# Fitting a minibinder to a bacterial TatD related DNase

The surface to be covered lies mostly near the N-terminus of the target, a bacterial TatD related DNase. There a strand offers backbone hydrogen bonds, and a neighbouring helix presents a mixture of nonpolar and charged side chains. The binder is a small protein of 87 residues.

Target sequence: MPIVLHAVYEAADIVCDLLEKYKVSRAHFHWFKGSDETMKRMMRNGYYISITPDVLHKEKIRKIVSYYPLEYMMVETDGPWEFQEDVITHPRMIREVLKEISSIKNISIDKVAKTIYENTSQFYLKG

Starting binder: QLLIIDIIPEGADEDYEYDEEGLSEEELLARRNNIRRILIEGERRRVWEGRATLREIRRLARQPIGAPSPNPFLAQLARLIEYAASQ

Folding the sequences together gives this model.
């Protein structure tokens, strides 16, 4: 069963303690914000994060995108169960977010979009 | 099946929103009501969603796995986390 968490800064660290204790590996930090040290811990555990439209204008989110591996990223506006709806209802906003990730990572937008689609599919649809 | 957990400050209620700059009161209320509606629909779609305080999450992180809890919400959350780990 996948777990989605809305936990930032100190809360993200305490959640990592919880997930490690219970040996949960399939976790997604919805709308993550936190330190480099927290991100290093999350990367070691293979946790996913989601990137929001804040990446277009908030430097702290741009730094997170630069630091976190693309293979553990998703894109969202309102939540994980709404990802396909976000693409349908907010196609221009989602496209702008993918374009910004492409620029920050220096990876083609087609590869970014494909990787994020595969990440989302792997997390929610595969056991 | 999906488990969703919002971590909120101690003493906050279900309408607490992290970094929700620029949102009107109406938008915040709509978000809160949407969360409640999703919980109702979640049983039909096999989605479990809830809010926990940082203190509650810290307690779960520190207590022995399977420890009894007089708090029904924490007991349910622990069972869901254990189920997720077993899958």
């Amino acid at each position: 069963m996948p777990i989605v968490l809305h936990a930032v800064y100190e809360a993200a660290d305490i959640v990592c303690d919880l997930l490690e204790k219970y040996k949960v590996s399939r976790a997604h930090f919805h709308w993550f914000k936190g330190s480099d040290e927290t991100m290093k811990r999350m990367m070691r555990n293979g946790y996913y994060i989601s990137i929001t439209p804040d990446v277009l204008h908030k430097e702290k989110i741009r730094k997170i995108v630069s630091y976190y591996p693309l293979e553990y990223m998703m894109v969202e506006t309102d939540g994980p169960w709404e990802f396909q709806e976000d693409v349908i209802t907010h196609p221009r906003m989602i496209r702008e977010v993918l374009k910004e990730i492409s620029s920050i990572k220096n990876i083609s937008i087609d590869k970014v979009a494909k990787t994020i689609y595969e990440n989302t599919s792997q997390f929610y649809l595969k056991g | 099946q999906l488990l969703i957990i919002d971590i909120i400050p101690e003493g906050a209620d279900e309408d607490y929103e992290y970094d929700e700059e620029g949102l009107s009161e109406e938008e915040l209320l709509a978000r809160r009501n949407n969360i409640r509606r999703i919980l109702i629909e979640g049983e039909r779609r096999r989605v479990w969603e809830g809010r926990a305080t940082l203190r509650e999450i810290r307690r779960l992180a520190r207590q022995p796995i399977g420890a009894p809890s007089p708090n029904p919400f924490l007991a349910q959350l622990a069972r869901l986390i254990e189920y997720a780990a077993s899958q």

All structures and outcomes here are computed, by predicting each complex and assessing its interface, and none is measured.

At the start, the binder's first strand pairs with target P2, V4 and H6, while its second and third helices lie against the target helix running from E10 to Y22. Every mutation is in the binder, and each mutant is made from and compared with the baseline, the best design so far.

## The first strand and the third helix

Problem: What follows from Q1V, at the binder's N-terminus, together with E82A in its third helix?

Solution: Binding is predicted to weaken greatly. In the baseline, Q1 rests against target M1 and E82 against target Y22. Shorter side chains might give up that packing, but the mutant cannot be placed reliably on the target, so its contacts are unknown.

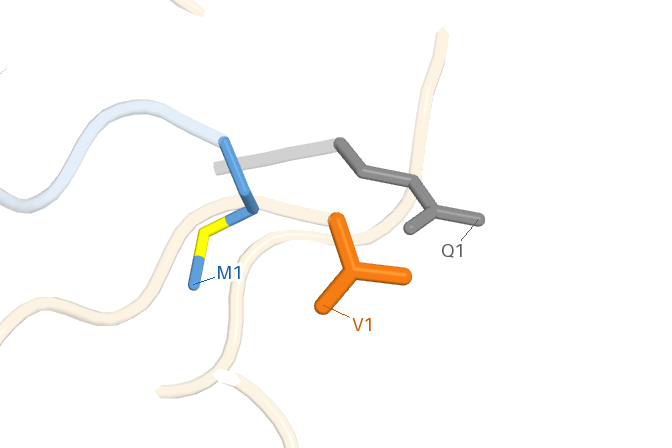
Q1V is shown beside target M1, with the old side chain in gray, the new one in orange and the target in blue. Only one of the repeated predictions is pictured each time, with dashes for its possible hydrogen bonds; the description keeps to bonds found in a majority of the models.

Problem: How does E82R fare when joined by R46G in the third strand?

Solution: The modelled interface deteriorates severely, leaving no dependable arrangement. Binder R46 has no lasting target contact, though glycine could destabilize its strand. Arginine at 82 reverses the charge next to target Y22. Both mutants so far remove binder E82, which suggests it matters without proving it.

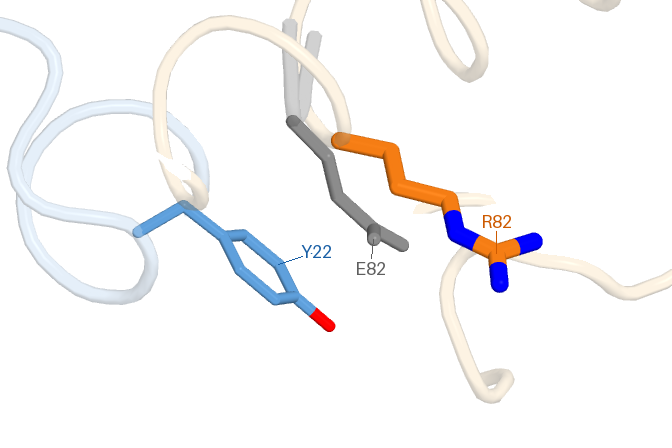
E82R is shown with target Y22.

Problem: Suppose the first strand takes L3F and the loop after the second helix takes Q63R. What happens?

Solution: The pair is predicted to impair binding greatly, and no trustworthy complex emerges. Binder L3 ordinarily touches target M1 and I3 while its backbone bonds to target P2 and V4, so a bulky ring could disturb the strand pairing. Arginine, meanwhile, puts a positive charge where the binder backbone bonds to target K21, itself positive. Either could be responsible.

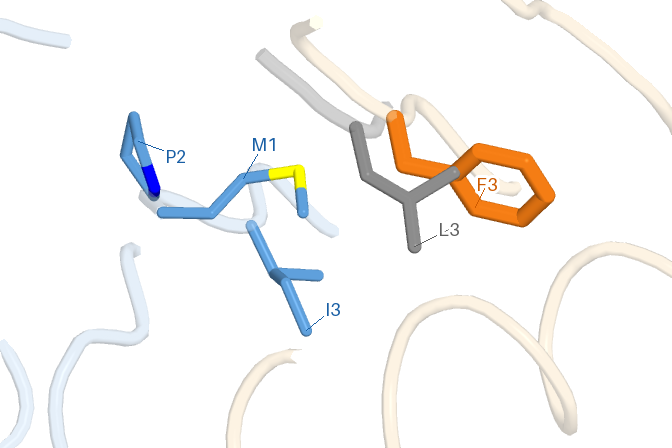
L3F is shown with target M1, P2 and I3.

Problem: What comes of D6T in the first strand with I81L in the third helix?

Solution: The modelled interface improves, and both mutations enter the baseline. The binder shifts and its A84 loses contact with target M1, yet the mutated positions keep their partners: target H6 for T6, and target L18 and Y22 for L81. Threonine generally suits strands better than aspartate, and leucine may fit this nonpolar patch better than isoleucine, but their contributions cannot be separated.

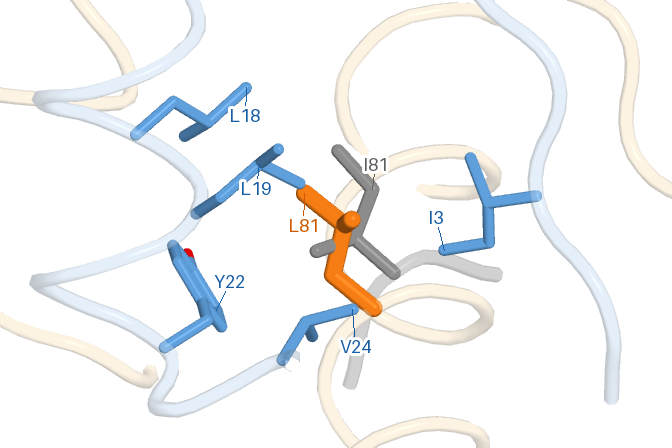
I81L is shown among target I3, L18, L19, Y22 and V24.

## The helices and their neighbouring loops

Problem: How does this baseline respond to E14F, in the loop after the first strand, and Y83L in the third helix?

Solution: Predicted binding weakens. Binder position 14 has no steady partner before or after, while L83 loses the tyrosine's contact with target M1. Elsewhere, binder Y18 leaves target H6, although binder I5 and A84 gain contacts with target L5 and M1. Removing the aromatic ring from the target's methionine is a plausible cost.

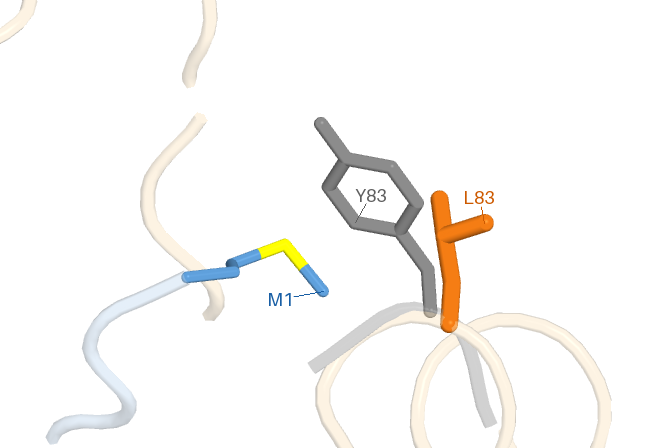
Y83L is shown with target M1.

Problem: What if two rings are introduced, I38H in the second strand and L81F in the third helix?

Solution: They are predicted to weaken binding sharply. Binder H38 gains a contact with target E82, and F81 reaches target I3 and L19 as well as L18 and Y22. However, the binder moves, and among other changes its Y18 and L80 part from target H6 and M1. Phenylalanine may be too bulky here; touching more residues need not mean fitting better.

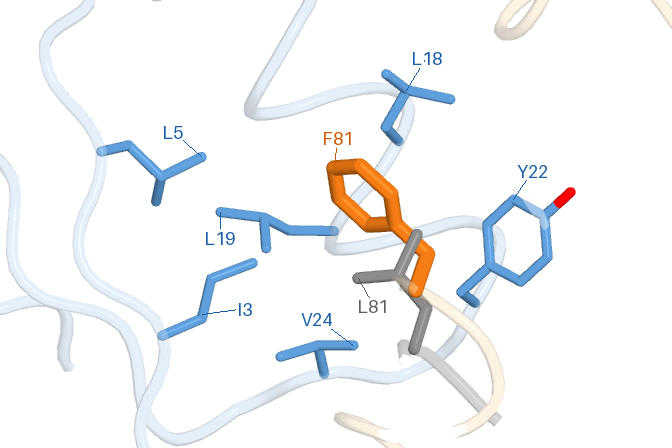
L81F is shown among target I3, L5, L18, L19, Y22 and V24.

Problem: And what of L81Q, combined with I65W in the loop after the second helix?

Solution: A large deterioration of the modelled interface follows, with no reliable placement. In the baseline both positions lean on target Y22, and L81 also meets target L18. Burying a polar amide there is probably costly, and tryptophan could crowd the tyrosine.

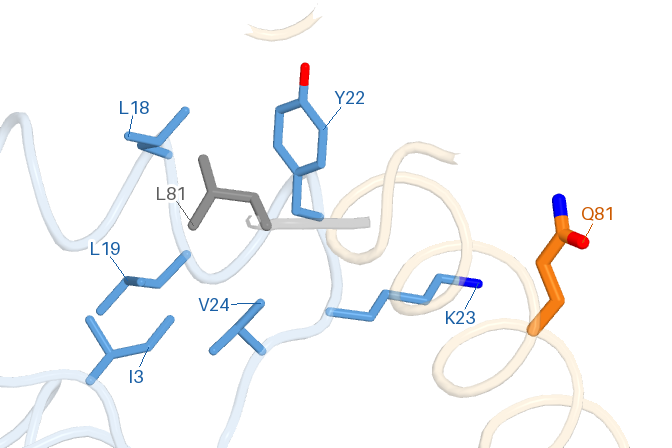
L81Q, laid onto the earlier design's pose, is shown with target I3, L18, L19, Y22, K23 and V24.

Problem: What do two asparagines do, L54N in the second helix and Q63N in the loop beyond it?

Solution: They are predicted to impair binding severely, and the binder's position becomes uncertain. Its L54 normally covers target A11 and I14, a nonpolar surface ill suited to asparagine, which is also a poor helix former. Binder Q63 bonds to target K21 through its backbone, so that side chain may matter less.

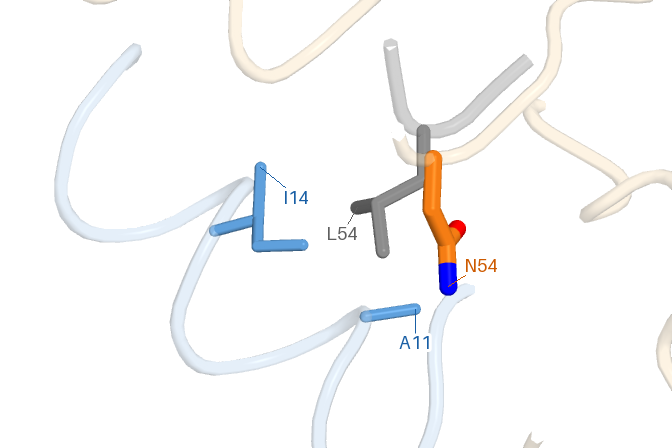
L54N is shown with target A11 and I14.

Problem: Consider E20Y, in the loop before the first helix, with Y83E. What is the effect?

Solution: The modelled interface deteriorates. E20Y removes a negative charge from near target D54, which might relieve repulsion, but the tyrosine finds no stable partner. The binder shifts, and E83 lacks the contact that Y83 makes with target M1, again pointing to a role for that ring.

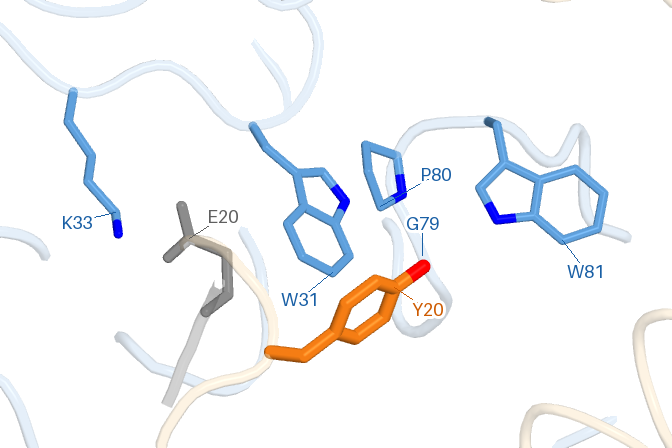
E20Y is shown with target W31, K33, G79, P80 and W81.

## The paired strand and the loop beside target K21

Problem: How does the binder take to L3I in the first strand and P64Y in the loop after the second helix?

Solution: Binding is predicted to be greatly impaired, with no credible docking. Isoleucine moves a branch next to the backbone that pairs with target P2 and V4, and may fit differently against target I3. Binder P64 only grazes target K21, but its rigidity may shape the loop. The two explanations remain entangled.

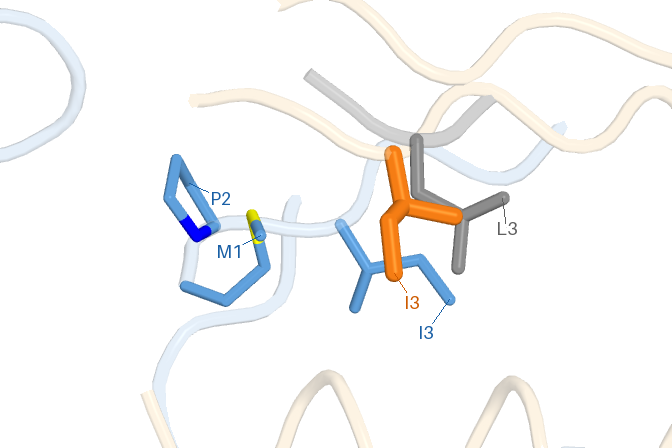
L3I is shown with target M1, P2 and I3.

Problem: What happens with two positive charges in the loops, E20R and I65K?

Solution: This mutant is predicted to weaken binding. R20 ends the like-charge encounter with target D54 but forms no lasting contact. K65 keeps target Y22 and also meets target K21, where the two lysines may repel. The shifted binder gains contacts with target W81 and E85, apparently without making up the loss.

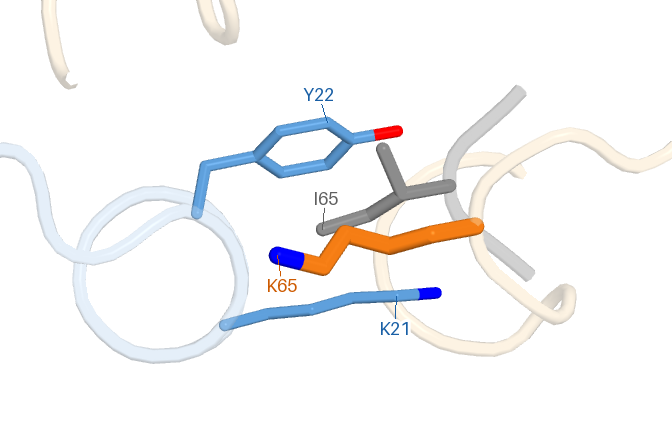
I65K is shown with target K21 and Y22.

Problem: Where do I5M, in the first strand, and R62H, at the end of the second helix, lead?

Solution: The modelled interface deteriorates greatly. Binder I5 makes backbone hydrogen bonds with target V4 and H6, whereas M5 merely brushes target H6 and V15. Position 62 stays marginal to target K21, and as the binder shifts its L54 loses target I14. The strand pairing may depend on a beta-branched residue at position 5.

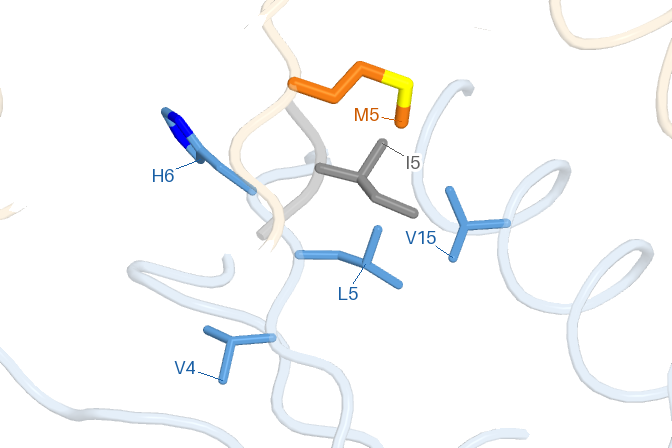
I5M is shown with target V4, L5, H6 and V15.

## The second helix and the long loop

Problem: What results from I8G in the first strand and I57L in the second helix?

Solution: Binding is predicted to improve, so both mutations join the baseline. Position 8 has no steady target contact either way. Binder I57 lies against target I14, V15 and L18, while L57 only skims I14. The binder resettles: its D15 forms a salt bridge with target K33, and its I5 and A78 meet target I3 and Y22, though its I7 and Y18 lose packing. The local contacts do not explain the gain, which may come from this repositioning.

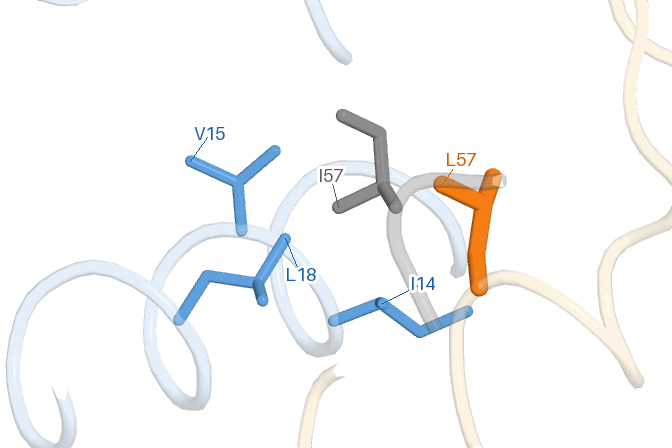
I57L is shown with target I14, V15 and L18.

Problem: What does E14F do on this baseline, paired with R37I in the second strand?

Solution: The pair is predicted to strengthen binding and is carried forward. Position 14, previously unengaged, now makes a backbone hydrogen bond to target H6, while position 37 still has no regular partner. Binder E20 gains packing with target Y9 and a hydrogen bond to the backbone of target E10, although the D15 salt bridge and some strand packing disappear. The loop may be rearranging. Since E14F also appears in an earlier losing mutant, its companion mutation or the background evidently matters.

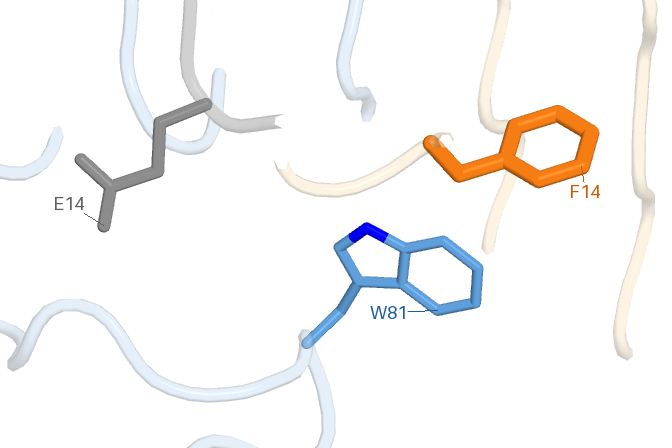
E14F is shown with target W81, with the old binder laid onto the new pose.

Problem: How about E17I in the same loop, along with Y83F?

Solution: Predicted binding is essentially unchanged, and the baseline stays. I17 gives up salt bridges to target K33 and K58, but also removes a like charge near target D54, and binder D15 takes over the bridge to K33. These changes may offset one another. F83 retains target M1, suggesting that the ring matters more than the hydroxyl.

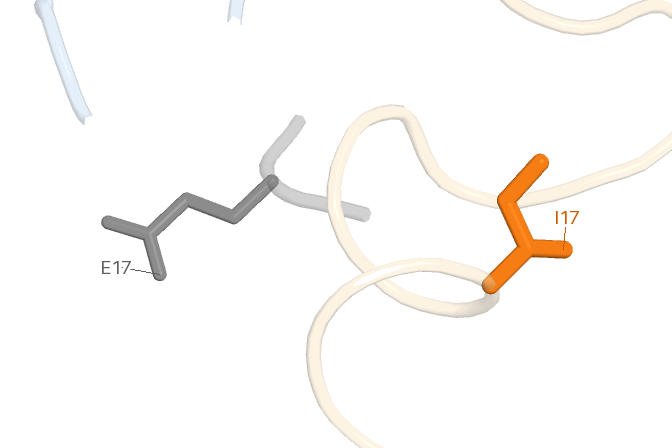
E17I is shown with the old binder laid onto the new pose and no target residue near enough to draw.

## The patch around target L18 and Y22

Problem: What is the effect of L60A in the second helix with Q63I just beyond it?

Solution: The modelled interface holds about level, and neither mutation is kept. A60 trades packing against target L18 for a backbone hydrogen bond to target K21, while binder L57 picks up target I14 and L18, perhaps compensating. I63 preserves the bond to K21, as a backbone interaction can despite a new side chain.

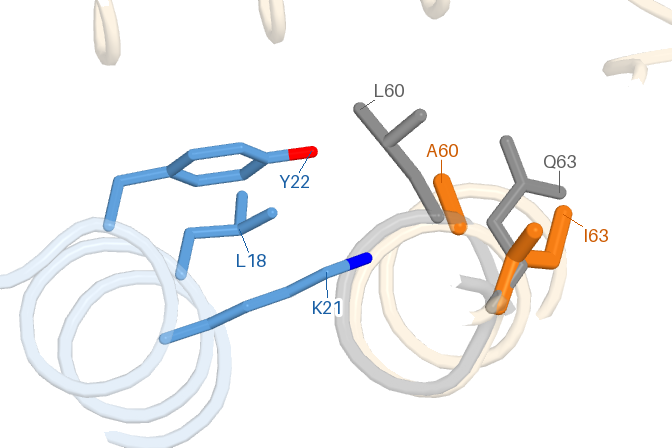
L60A and Q63I are shown with target L18, K21 and Y22.

Problem: How do A78S and L81M, both in the third helix, compare with the baseline?

Solution: They leave predicted binding much the same and are not adopted. S78 replaces packing against target Y22 with a hydrogen bond. M81 keeps target L18 and Y22 and adds I3 and L19, the same partners phenylalanine reaches. A flexible chain may adapt to this patch more easily than a rigid ring.

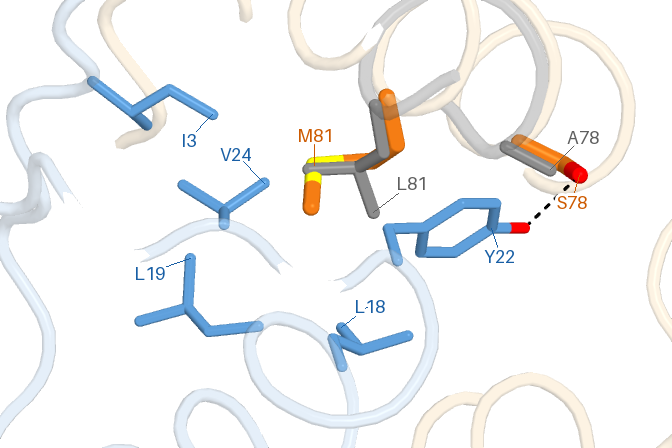
L81M and A78S are shown among target I3, L18, L19, Y22 and V24.

## The whole interface

The best design carries D6T, I8G, E14F, R37I, I57L and I81L. Its interface is modelled with confidence, and it is predicted to bind far better than the starting binder.

Final binder: QLLIITIGPEGADFDYEYDEEGLSEEELLARRNNIRIILIEGERRRVWEGRATLRELRRLARQPIGAPSPNPFLAQLARLLEYAASQ

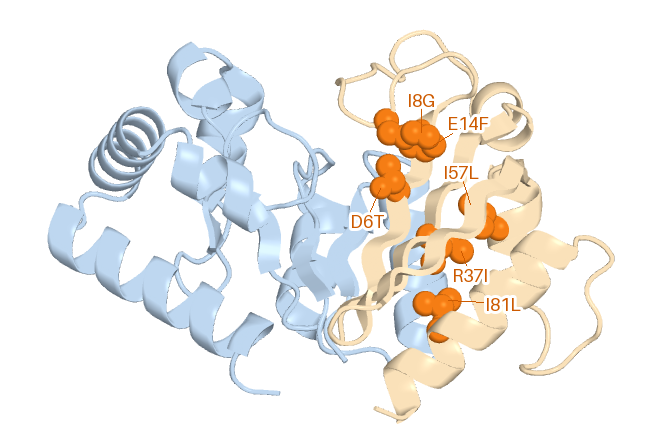
The final complex is shown with the target in pale blue, the binder in pale orange and the side chains that differ from the start as orange spheres.

What does this target want? Because mutations come in pairs, preferences at single positions are inferences. The predictions favor a binder strand paired with target P2, V4 and H6, carrying leucine at 3 and beta-branched residues at 5, 6 and 7. Against the target helix they favor nonpolar side chains at binder 54 and 65, and leucine or methionine at 81. They also favor keeping binder E82 beside target Y22, an aromatic residue at 83 against target M1, and a loop backbone that bonds to target K21.

The predictions argue against polar replacements at binder 54 or 81, large rings at 3 or 81, positive charges near target K21, and anything that loosens the strand pairing. Salt bridges from the long loop appear interchangeable, and added contacts alone do not ensure stronger predicted binding.